Biochemist: Which surface of the target does this antibody Fv cover?

Structural biologist: A patch of helices and loops on the UPF0235 protein DCR17_03135 from Verrucomicrobiota, where lysines, an arginine and an aspartate lie among hydrophobic side chains. All structures and outcomes here are computed predictions, and real binding may differ.

Biochemist: The target sequence is: MRETPKGIVISIKIQPGASREECVGLQAEALKIRVTAPPVDSAANKALIKFLSKKIRIPKSHVTIIKGDTSRHKQILLAGLKPADLDPFFLKSCAS

The starting Fv is: VH: QVQLKESGPGLVAPSQSLSITCTVSGFSLTSYGVHWVRQPPGKGLEWLGVILPSGNTFYNSALMSRLSINRDNSKSQVFLKLNSLQTDDTAIYYCARFTVIGDILISYWGQGTLVTVSA VL: DIQMTQSPASLSASVGETVTITCRASENIDDILAWYQHKQGKSPQLLVYNANNLDEGVPSRFSGSGSGTQFSLKINSLQPEDFGSYYCQHAELILSTFGGGTKLEIK

Backbone model:
Amino acid sequence: MRETPKGIVISIKIQPGASREECVGLQAEALKIRVTAPPVDSAANKALIKFLSKKIRIPKSHVTIIKGDTSRHKQILLAGLKPADLDPFFLKSCAS
Amino acid sequence: QVQLKESGPGLVAPSQSLSITCTVSGFSLTSYGVHWVRQPPGKGLEWLGVILPSGNTFYNSALMSRLSINRDNSKSQVFLKLNSLQTDDTAIYYCARFTVIGDILISYWGQGTLVTVSA
Amino acid sequence: DIQMTQSPASLSASVGETVTITCRASENIDDILAWYQHKQGKSPQLLVYNANNLDEGVPSRFSGSGSGTQFSLKINSLQPEDFGSYYCQHAELILSTFGGGTKLEIK
């Protein structure tokens, strides 16, 4: 993850069509996230935003796909946060 | 053990500023955010704002022009300041920690401190 | 901003009755909703989190339900200690919103 003036940018690898929604963990410098939505780009993107919003507990409007809208490899902006605001909660949640 | 305790002025005149201190123990302010909530007499709970582990702050939009939250990490203290007081700012003021770990909400509250704004 | 509309504002009931309090969110908040009990002179006490999970030590006569925009807190077989105020909360990392509250009075 990297810090920017607008917030934190994280790299995500999405796996659509999974049996359950989960954060798998770090894989090749990207956080791997499974969603149950079908592998239709708009449905998977919506499911990813919803999953991250719920997991981090920030508004959906603060979760933005800034790169990779049609790709499984995405960059996500988490608006208004710094790394210290996430690390105790987000990484623990993914690692379990 | 996690504890939070508010200390405030009790009585303050209108147009002046309110300052309340939340002293915390059992956790670091660089690891957990601290929220402020108030309850006016006979009314409901109103969220005021939060200071995050980074020091970033977010405020209730209705109050953000008058409200600031600061901290001193070395003293384990969070400060609430509310300017241009009106009588309807009379309330019990709470500091709280709202933490989600593994889908479990853990909620710690101070005992609250009554602040009366009166001429 | 998300608004939480809670009803009724006040409610009178007898010991042994069952009551239901409702909370409506202005937009979809999934299950990110908590219920609190607040007695005069005390700090708010968490009852339910994530819409339907009882906090540790909360009596089983309390239950929460709902998702999306509509939520309920049910109290079966009211006890004398249940009187007080009840609030729903949508809590996020950078924002928290409370409902207007329900004052529960025992007849």
């Amino acid at each position: 993850m990297r810090e920017t003036p607008k917030g934190i940018v994280i790299s995500i690898k999405i796996q659509p069509g999974a049996s359950r929604e989960e954060c798998v963990g770090l894989q090749a410098e990207a956080l791997k996230i499974r969603v149950t939505a079908p592998p239709v780009d708009s449905a998977a993107n919506k499911a990813l935003i919803k999953f991250l919003s719920k997991k981090i507990r920030i508004p959906k409007s603060h979760v933005t796909i800034i790169k990779g809208d049609t790709s499984r490899h995405k960059q996500i902006l988490l608006a208004g946060l710094k790394p210290a605001d996430l690390d105790p909660f987000f990484l623990k949640s993914c690692a379990s | 053990q996690v504890q939070l305790k508010e200390s405030g002025p009790g009585l303050v005149a209108p147009s002046q500023s309110l300052s309340i201190t939340c002293t915390v123990s059992g956790f670091s302010l660089t690891s957990y955010g601290v929220h402020w909530v108030r309850q006016p007499p006979g009314k409901g709970l109103e969220w005021l704002g939060v200071i995050l582990p980074s020091g970033n702050t977010f405020y209730n939009s209705a109050l953000m022009s008058r409200l600031s939250i600061n901290r001193d990490n070395s003293k384990s203290q969070v400060f609430l300041k509310l300017n241009s007081l009106q009588t309807d700012d009379t309330a019990i003021y709470y500091c709280a920690r709202f933490t989600v770990i593994g889908d479990i909400l853990i909620s710690y509250w101070g005992q609250g401190t009554l602040v009366t704004v009166s001429a | 901003d998300i608004q939480m509309t809670q009803s009724p504002a006040s409610l009178s009931a007898s010991v042994g009755e069952t009551v239901t309090i409702t909370c409506r969110a202005s937009e979809n908040i999934d299950d990110i909703l908590a219920w609190y009990q607040h007695k005069q002179g005390k700090s708010p006490q968490l009852l339910v989190y994530n819409a339907n999970n009882l906090d540790e030590g909360v009596p089983s006569r309390f239950s929460g339900s709902g998702s999306g925009t509509q939520f309920s807190l049910k109290i079966n077989s009211l006890q004398p200690e249940d009187f007080g105020s009840y609030y729903c909360q949508h809590a996020e990392l950078i924002l928290s919103t409370f409902g207007g509250g329900t004052k529960l009075e025992i007849k």

Numbering runs sequentially along each chain, not by an antibody scheme, and residues without a chain label are the target's. What do heavy-chain S54Q and D103T do to predicted affinity?

Structural biologist: Heavy-chain Ser54 in CDR-H2 rests against Lys82 and hydrogen-bonds to Asp85 through both backbone and side chain; heavy-chain Asp103 grazes Lys55. Predicted affinity falls sharply, and no reliable pose emerges. Glutamine may be too long for the serine's bonding geometry.

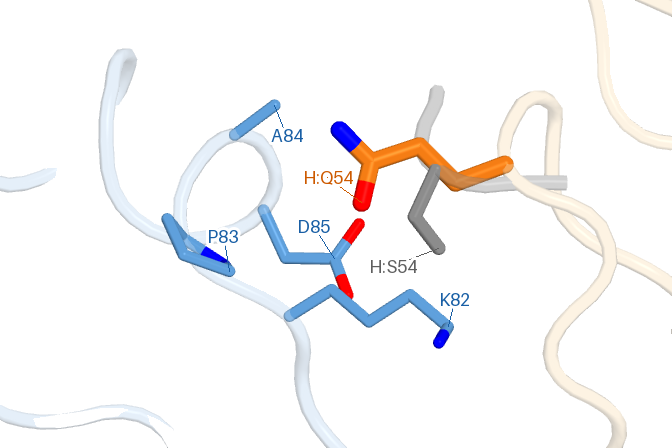
Heavy-chain S54Q near Lys82 and Asp85, with the old side chain gray, the new one orange and target residues blue. Only one of the repeated predictions is pictured each time, with dashes for its possible hydrogen bonds; some don't hold up in repeat predictions, and the text doesn't count them.

Biochemist: Is heavy-chain P53E with light-chain I32Y expected to bind more tightly than the template, our best design so far?

Structural biologist: The proline touches Asp85, and the CDR-L1 isoleucine touches Arg57. No, predicted binding is far weaker. The complex cannot be placed confidently; perhaps glutamate repels Asp85.

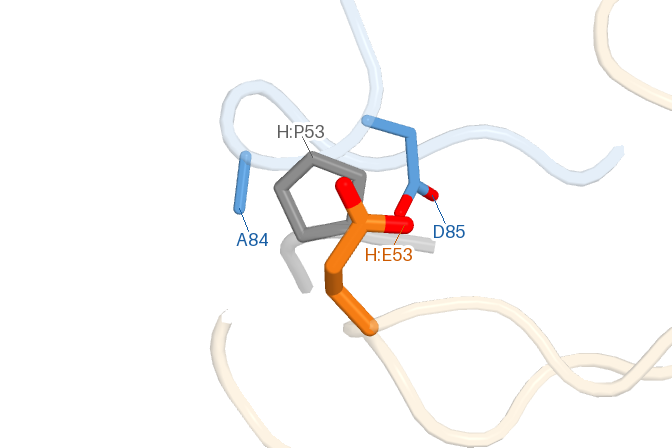
Heavy-chain P53E beside target Ala84 and Asp85.

Biochemist: Is complex formation favoured by heavy-chain S54W with light-chain D30E and A91D?

Structural biologist: The serine bonds to Asp85, the aspartate forms a salt bridge with Lys50, and the alanine brushes Arg57. Formation is predicted to be strongly disfavoured, with no dependable pose. Tryptophan could crowd the Asp85 site.

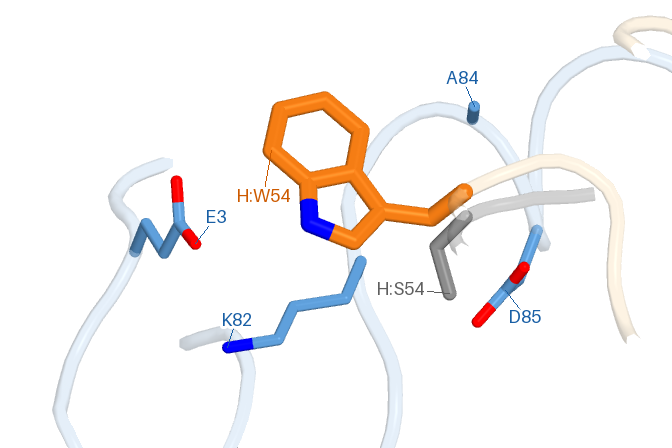
Heavy-chain S54W with target Lys82, Ala84 and Asp85.

Biochemist: How do heavy-chain S54T and V100T affect modelled affinity?

Structural biologist: The serine holds Asp85, while the CDR-H3 valine leans on Arg57. Expected affinity drops. Heavy-chain Thr54 keeps the side-chain hydrogen bond but loses the backbone one, heavy-chain Thr100 leaves Arg57, and the pose shifts. Even small changes in branching or polarity seem to matter here.

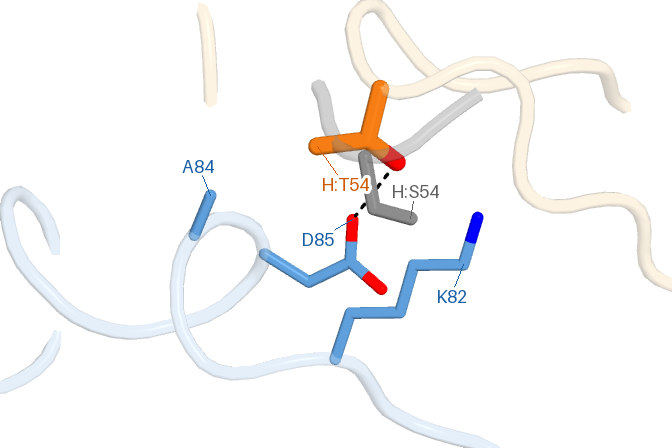
Heavy-chain S54T with target Lys82, Ala84 and Asp85.

Biochemist: Are light-chain D30W, I32D and N50E predicted to tighten binding?

Structural biologist: The aspartate pairs with Lys50; the isoleucine touches Arg57, and the CDR-L2 asparagine hydrogen-bonds to it. No, modelled binding is weaker. Tryptophan lies against Lys50 and Lys54, and the new aspartate bridges Lys54 and Arg57, but glutamate finds no steady partner. The gains apparently cannot repay the lost interactions.

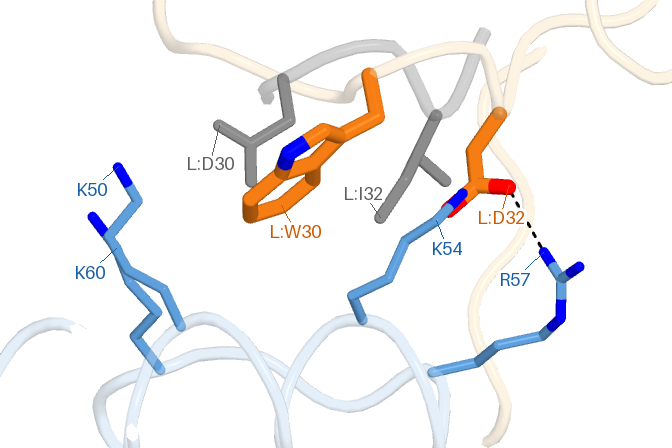
Light-chain D30W and I32D with target Lys50, Lys54 and Arg57.

Biochemist: Does heavy-chain T99K with light-chain D30Y and N50H favour the complex?

Structural biologist: The original residues contact Phe89, Lys50 and Arg57, respectively. The prediction strongly disfavours it. Lysine loses Phe89, tyrosine trades a salt bridge for packing, and histidine hardly reaches Arg57. Any of these losses could contribute.

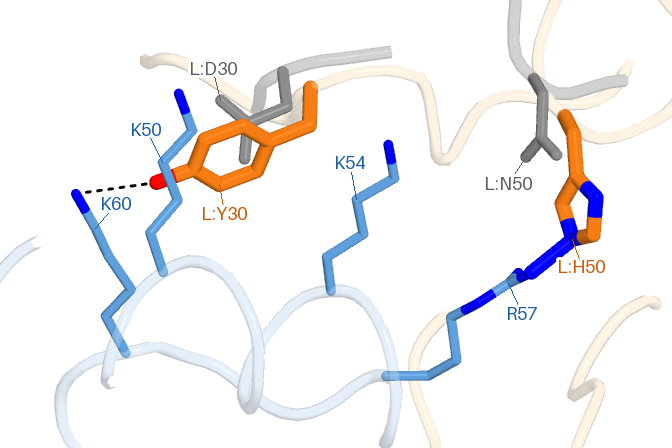
Light-chain D30Y and N50H with target Lys50, Lys54 and Arg57.

Biochemist: What happens to expected affinity with light-chain L93E and I94W?

Structural biologist: In CDR-L3, the leucine nestles against Ile58 and Leu81 and makes a backbone-to-backbone hydrogen bond with Arg57; the isoleucine meets Pro59 and His62. Computed affinity plunges, leaving the pose uncertain. Putting a charge against hydrophobic side chains is probably costly.

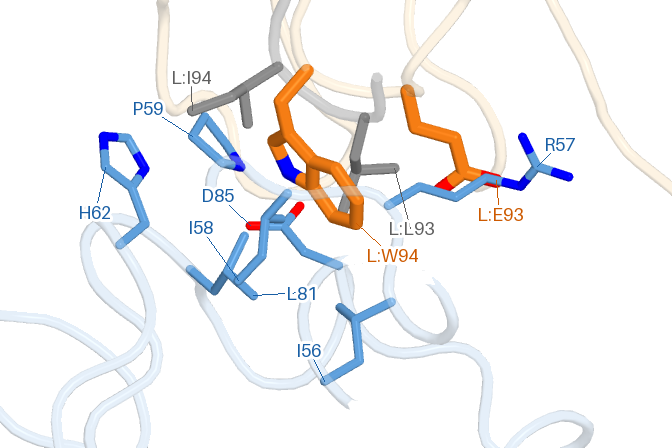
Light-chain L93E and I94W with target Ile58, Pro59, His62 and Leu81.

Biochemist: Is computed binding tighter with heavy-chain P53T and F58N?

Structural biologist: The proline sits against Asp85, the phenylalanine against Gly80. No, it is predicted to be much weaker, without a trustworthy pose. CDR-H2 may need the proline's rigidity, the aromatic ring, or both.

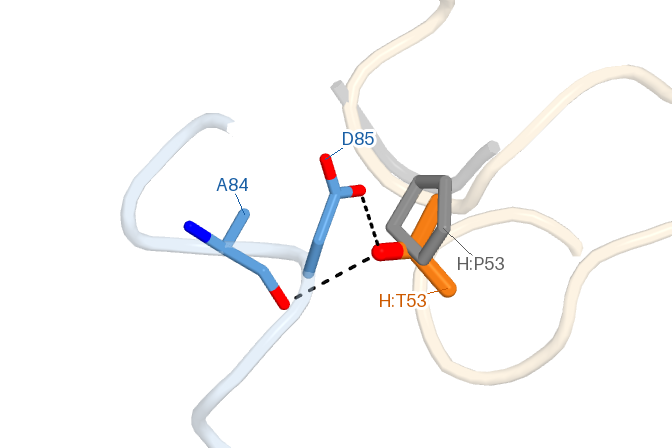
Heavy-chain P53T beside target Ala84 and Asp85.

Biochemist: Do heavy-chain S54Y and light-chain I32T favour or disfavour the complex?

Structural biologist: The serine engages Lys82 and Asp85, the isoleucine Arg57. Formation is expected to be heavily disfavoured. No convincing arrangement appears, as with the other large replacements for this serine, which suggests limited room.

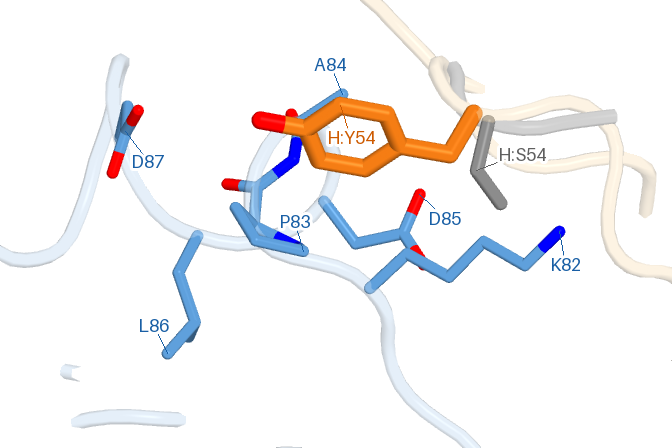
Heavy-chain S54Y laid onto the template's pose, near target Lys82 and Asp85.

Biochemist: What do heavy-chain S31R and T99W with light-chain L93F do to computed affinity?

Structural biologist: The serine skims Phe89, the threonine rests on it, and the leucine contacts Arg57, Ile58 and Leu81. They lower predicted affinity. Arginine finds no lasting contact and tryptophan stays on Phe89. Phenylalanine keeps the backbone bond and reaches Asp85 but loses Ile58, so its ring may fit less well.

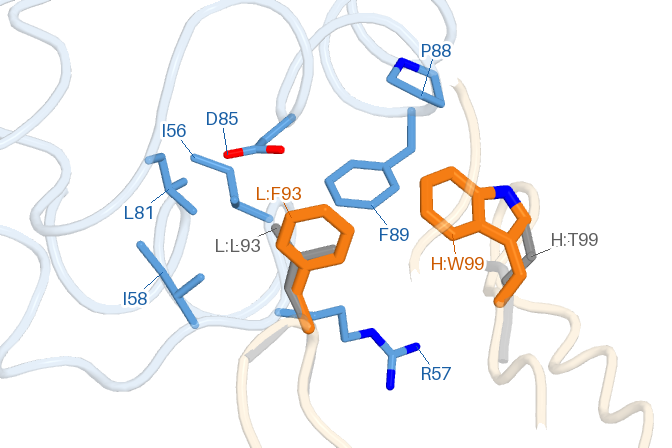
Light-chain L93F and heavy-chain T99W with target Ile58, Leu81 and Phe89.

Biochemist: Is heavy-chain V100I with light-chain L93I expected to bind more tightly than the template?

Structural biologist: The valine touches Arg57; the leucine bonds to its backbone and touches Ile58 and Leu81. Yes, predicted binding is tighter, and this becomes the template. Those contacts all persist, and light-chain Ile93 adds packing against Arg57. Subtle hydrophobic reshaping probably improves the fit, though this step cannot separate the mutations.

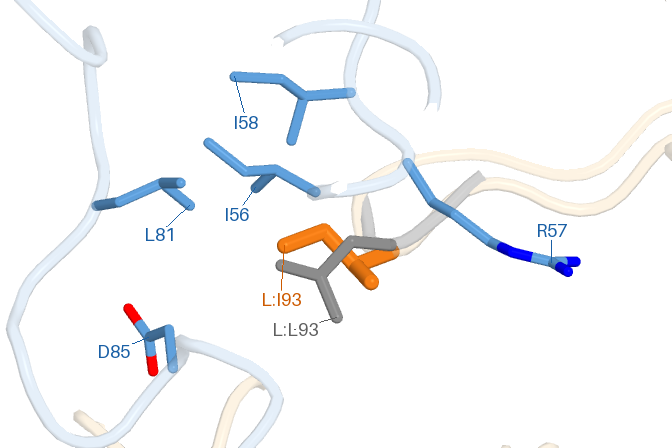
Light-chain L93I with target Arg57, Ile58 and Leu81.

Biochemist: Is the complex favoured by heavy-chain L52Y and F58M?

Structural biologist: The leucine abuts Asp85, and the phenylalanine covers Gly80. The complex is strongly disfavoured in the prediction, with no credible pose. Crowding near Asp85 or losing the ring over Gly80 might be responsible.

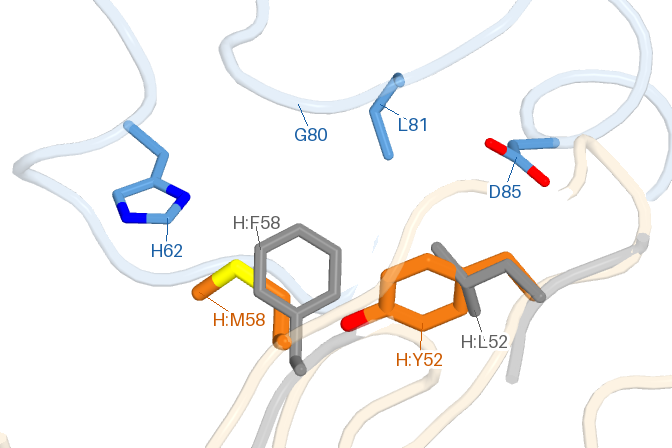
Heavy-chain L52Y and F58M with target Gly80, Leu81 and Asp85.

Biochemist: How does predicted affinity respond to heavy-chain I101L and G102W?

Structural biologist: In this template's CDR-H3, the isoleucine lies on Phe89, which the glycine just brushes. Modelled affinity falls steeply. Leucine makes no stable contact, while tryptophan meets Phe90. Replacing a flexible glycine may distort the loop.

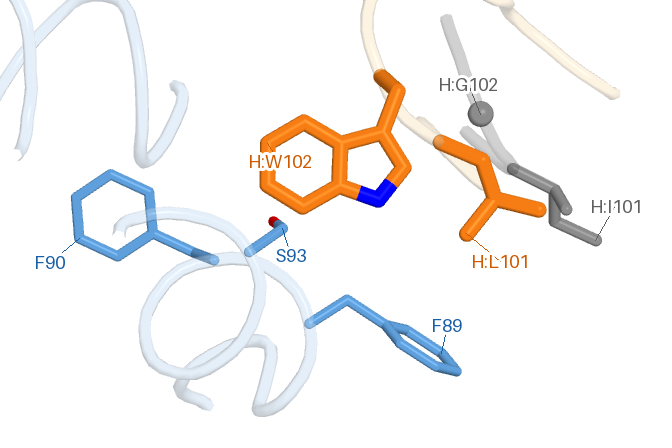
Heavy-chain I101L and G102W near target Phe89 and Phe90, with the template laid onto the new pose.

Biochemist: Are heavy-chain N56S and F58Y with light-chain E92L predicted to tighten binding?

Structural biologist: The asparagine hydrogen-bonds to Gly80's backbone, the phenylalanine rests on Gly80, and the glutamate lies along Arg57, Ile58 and Pro59. Yes, computed binding is tighter, and all three join the template. Tyrosine takes over the Gly80 bond, serine grazes Lys82, and leucine keeps the glutamate's contacts, perhaps suiting that partly hydrophobic stretch better. Heavy-chain Ile101 gains Lys92 and light-chain Asp30 gains Lys60, while light-chain Ile94 loses His62. No single mutation can take the credit.

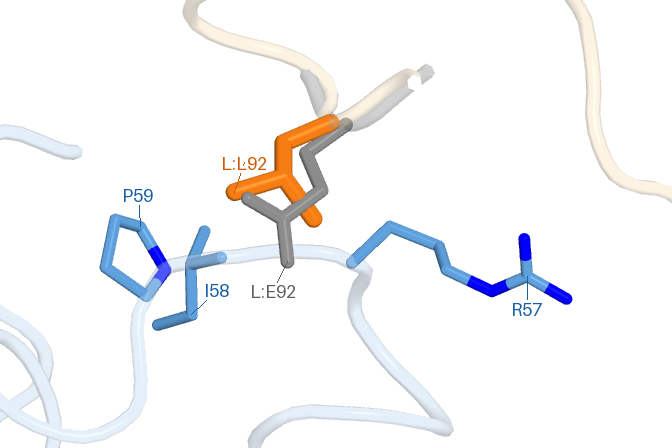
Light-chain E92L with target Arg57, Ile58 and Pro59.

Biochemist: Is formation favoured or disfavoured by heavy-chain I101T and light-chain L95S?

Structural biologist: The isoleucine touches Lys92; the leucine has no steady target partner. Neither: predicted formation is essentially unaffected, and the template stays. Neither new residue holds a contact, suggesting that the Lys92 packing contributes little.

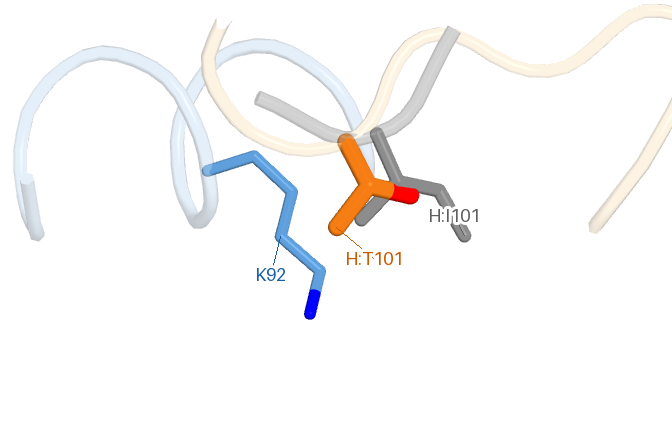
Heavy-chain I101T near target Lys92.

Biochemist: What do light-chain D31I and L92R do to modelled affinity?

Structural biologist: The aspartate pairs with Lys54, and the leucine spans Arg57 to Pro59. Expected affinity declines. Isoleucine loses the salt bridge, arginine loses Ile58, and light-chain Asp30 leaves Lys50 and Lys60 for Lys54. A more positive binder probably suits this basic surface poorly.

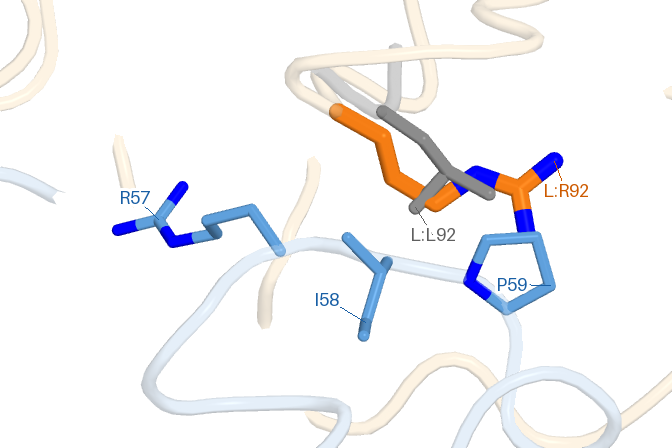
Light-chain L92R with target Arg57, Ile58 and Pro59.

Biochemist: Is heavy-chain L52I with light-chain N28R and I32F expected to bind more tightly?

Structural biologist: The leucine meets Asp85, the asparagine skims Lys60, and the light-chain isoleucine touches Lys54 and Arg57. No, predicted binding is far weaker. The new isoleucine and phenylalanine keep those partners, arginine has none, and heavy-chain Ile101 loses Lys92. These contacts do not explain so large a drop.

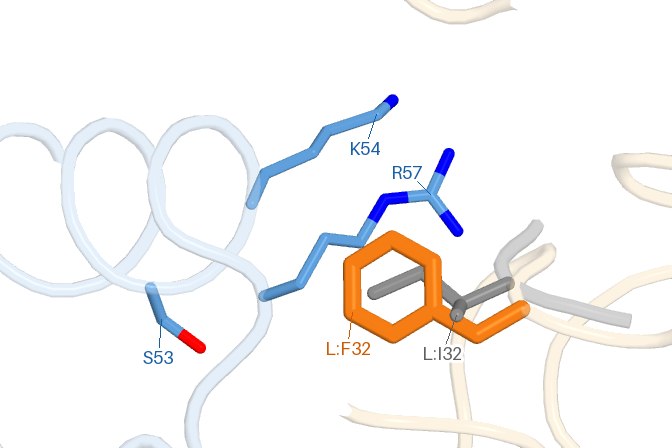
Light-chain I32F with target Lys54 and Arg57.

Biochemist: Do heavy-chain S56K and light-chain I32E favour complex formation?

Structural biologist: The serine only grazes Lys82, while the isoleucine rests on Lys54 and Arg57. Modelled formation is disfavoured. Lysine reaches Gly80 and Lys82; glutamate forms a salt bridge with Arg57 but loses Lys54. Stripping water from the new charges may cost more than they return.

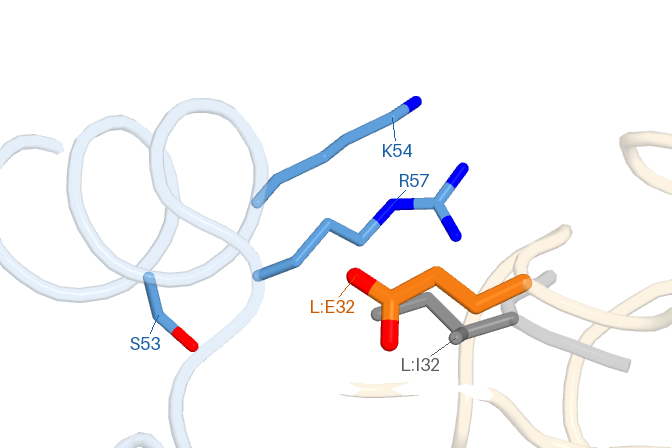
Light-chain I32E with target Lys54 and Arg57.

Biochemist: Which design is best overall?

Structural biologist: The one carrying heavy-chain N56S, F58Y and V100I with light-chain E92L and L93I. Its predicted binding is far better than the start's, with moderate confidence in the interface.

Its sequence is: VH: QVQLKESGPGLVAPSQSLSITCTVSGFSLTSYGVHWVRQPPGKGLEWLGVILPSGSTYYNSALMSRLSINRDNSKSQVFLKLNSLQTDDTAIYYCARFTIIGDILISYWGQGTLVTVSA VL: DIQMTQSPASLSASVGETVTITCRASENIDDILAWYQHKQGKSPQLLVYNANNLDEGVPSRFSGSGSGTQFSLKINSLQPEDFGSYYCQHALIILSTFGGGTKLEIK

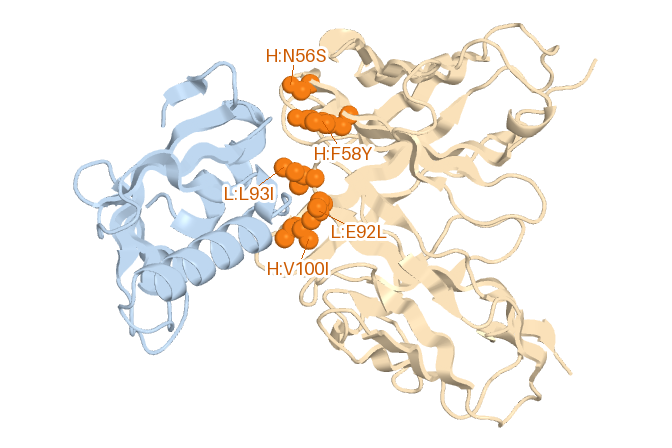
The final complex, with the target pale blue, the binder pale orange and side chains that differ from the start as orange spheres.

Biochemist: So what does this target want from a binder?

Structural biologist: The predictions favour aliphatic side chains around Arg57, Ile58, Pro59 and Leu81: light-chain Ile32, Leu92, Ile93 and Ile94, and heavy-chain Ile100. Arg57 also takes hydrogen bonds from light-chain Asn50 and the backbone of light-chain Ile93. Acidic light-chain Asp30 and Asp31 complement Lys50, Lys54 and Lys60. At Asp85, the predictions favour small, hydrogen-bonding heavy-chain Ser54 beside heavy-chain Leu52 and Pro53, with aromatic heavy-chain Tyr58 bonding to Gly80.

They argue against enlarging heavy-chain Ser54 or Gly102, removing those light-chain acids, or placing charges or aromatic rings at light-chain positions 32 and 93, even when a new salt bridge forms. Since every step combines mutations, each of these preferences remains an inference.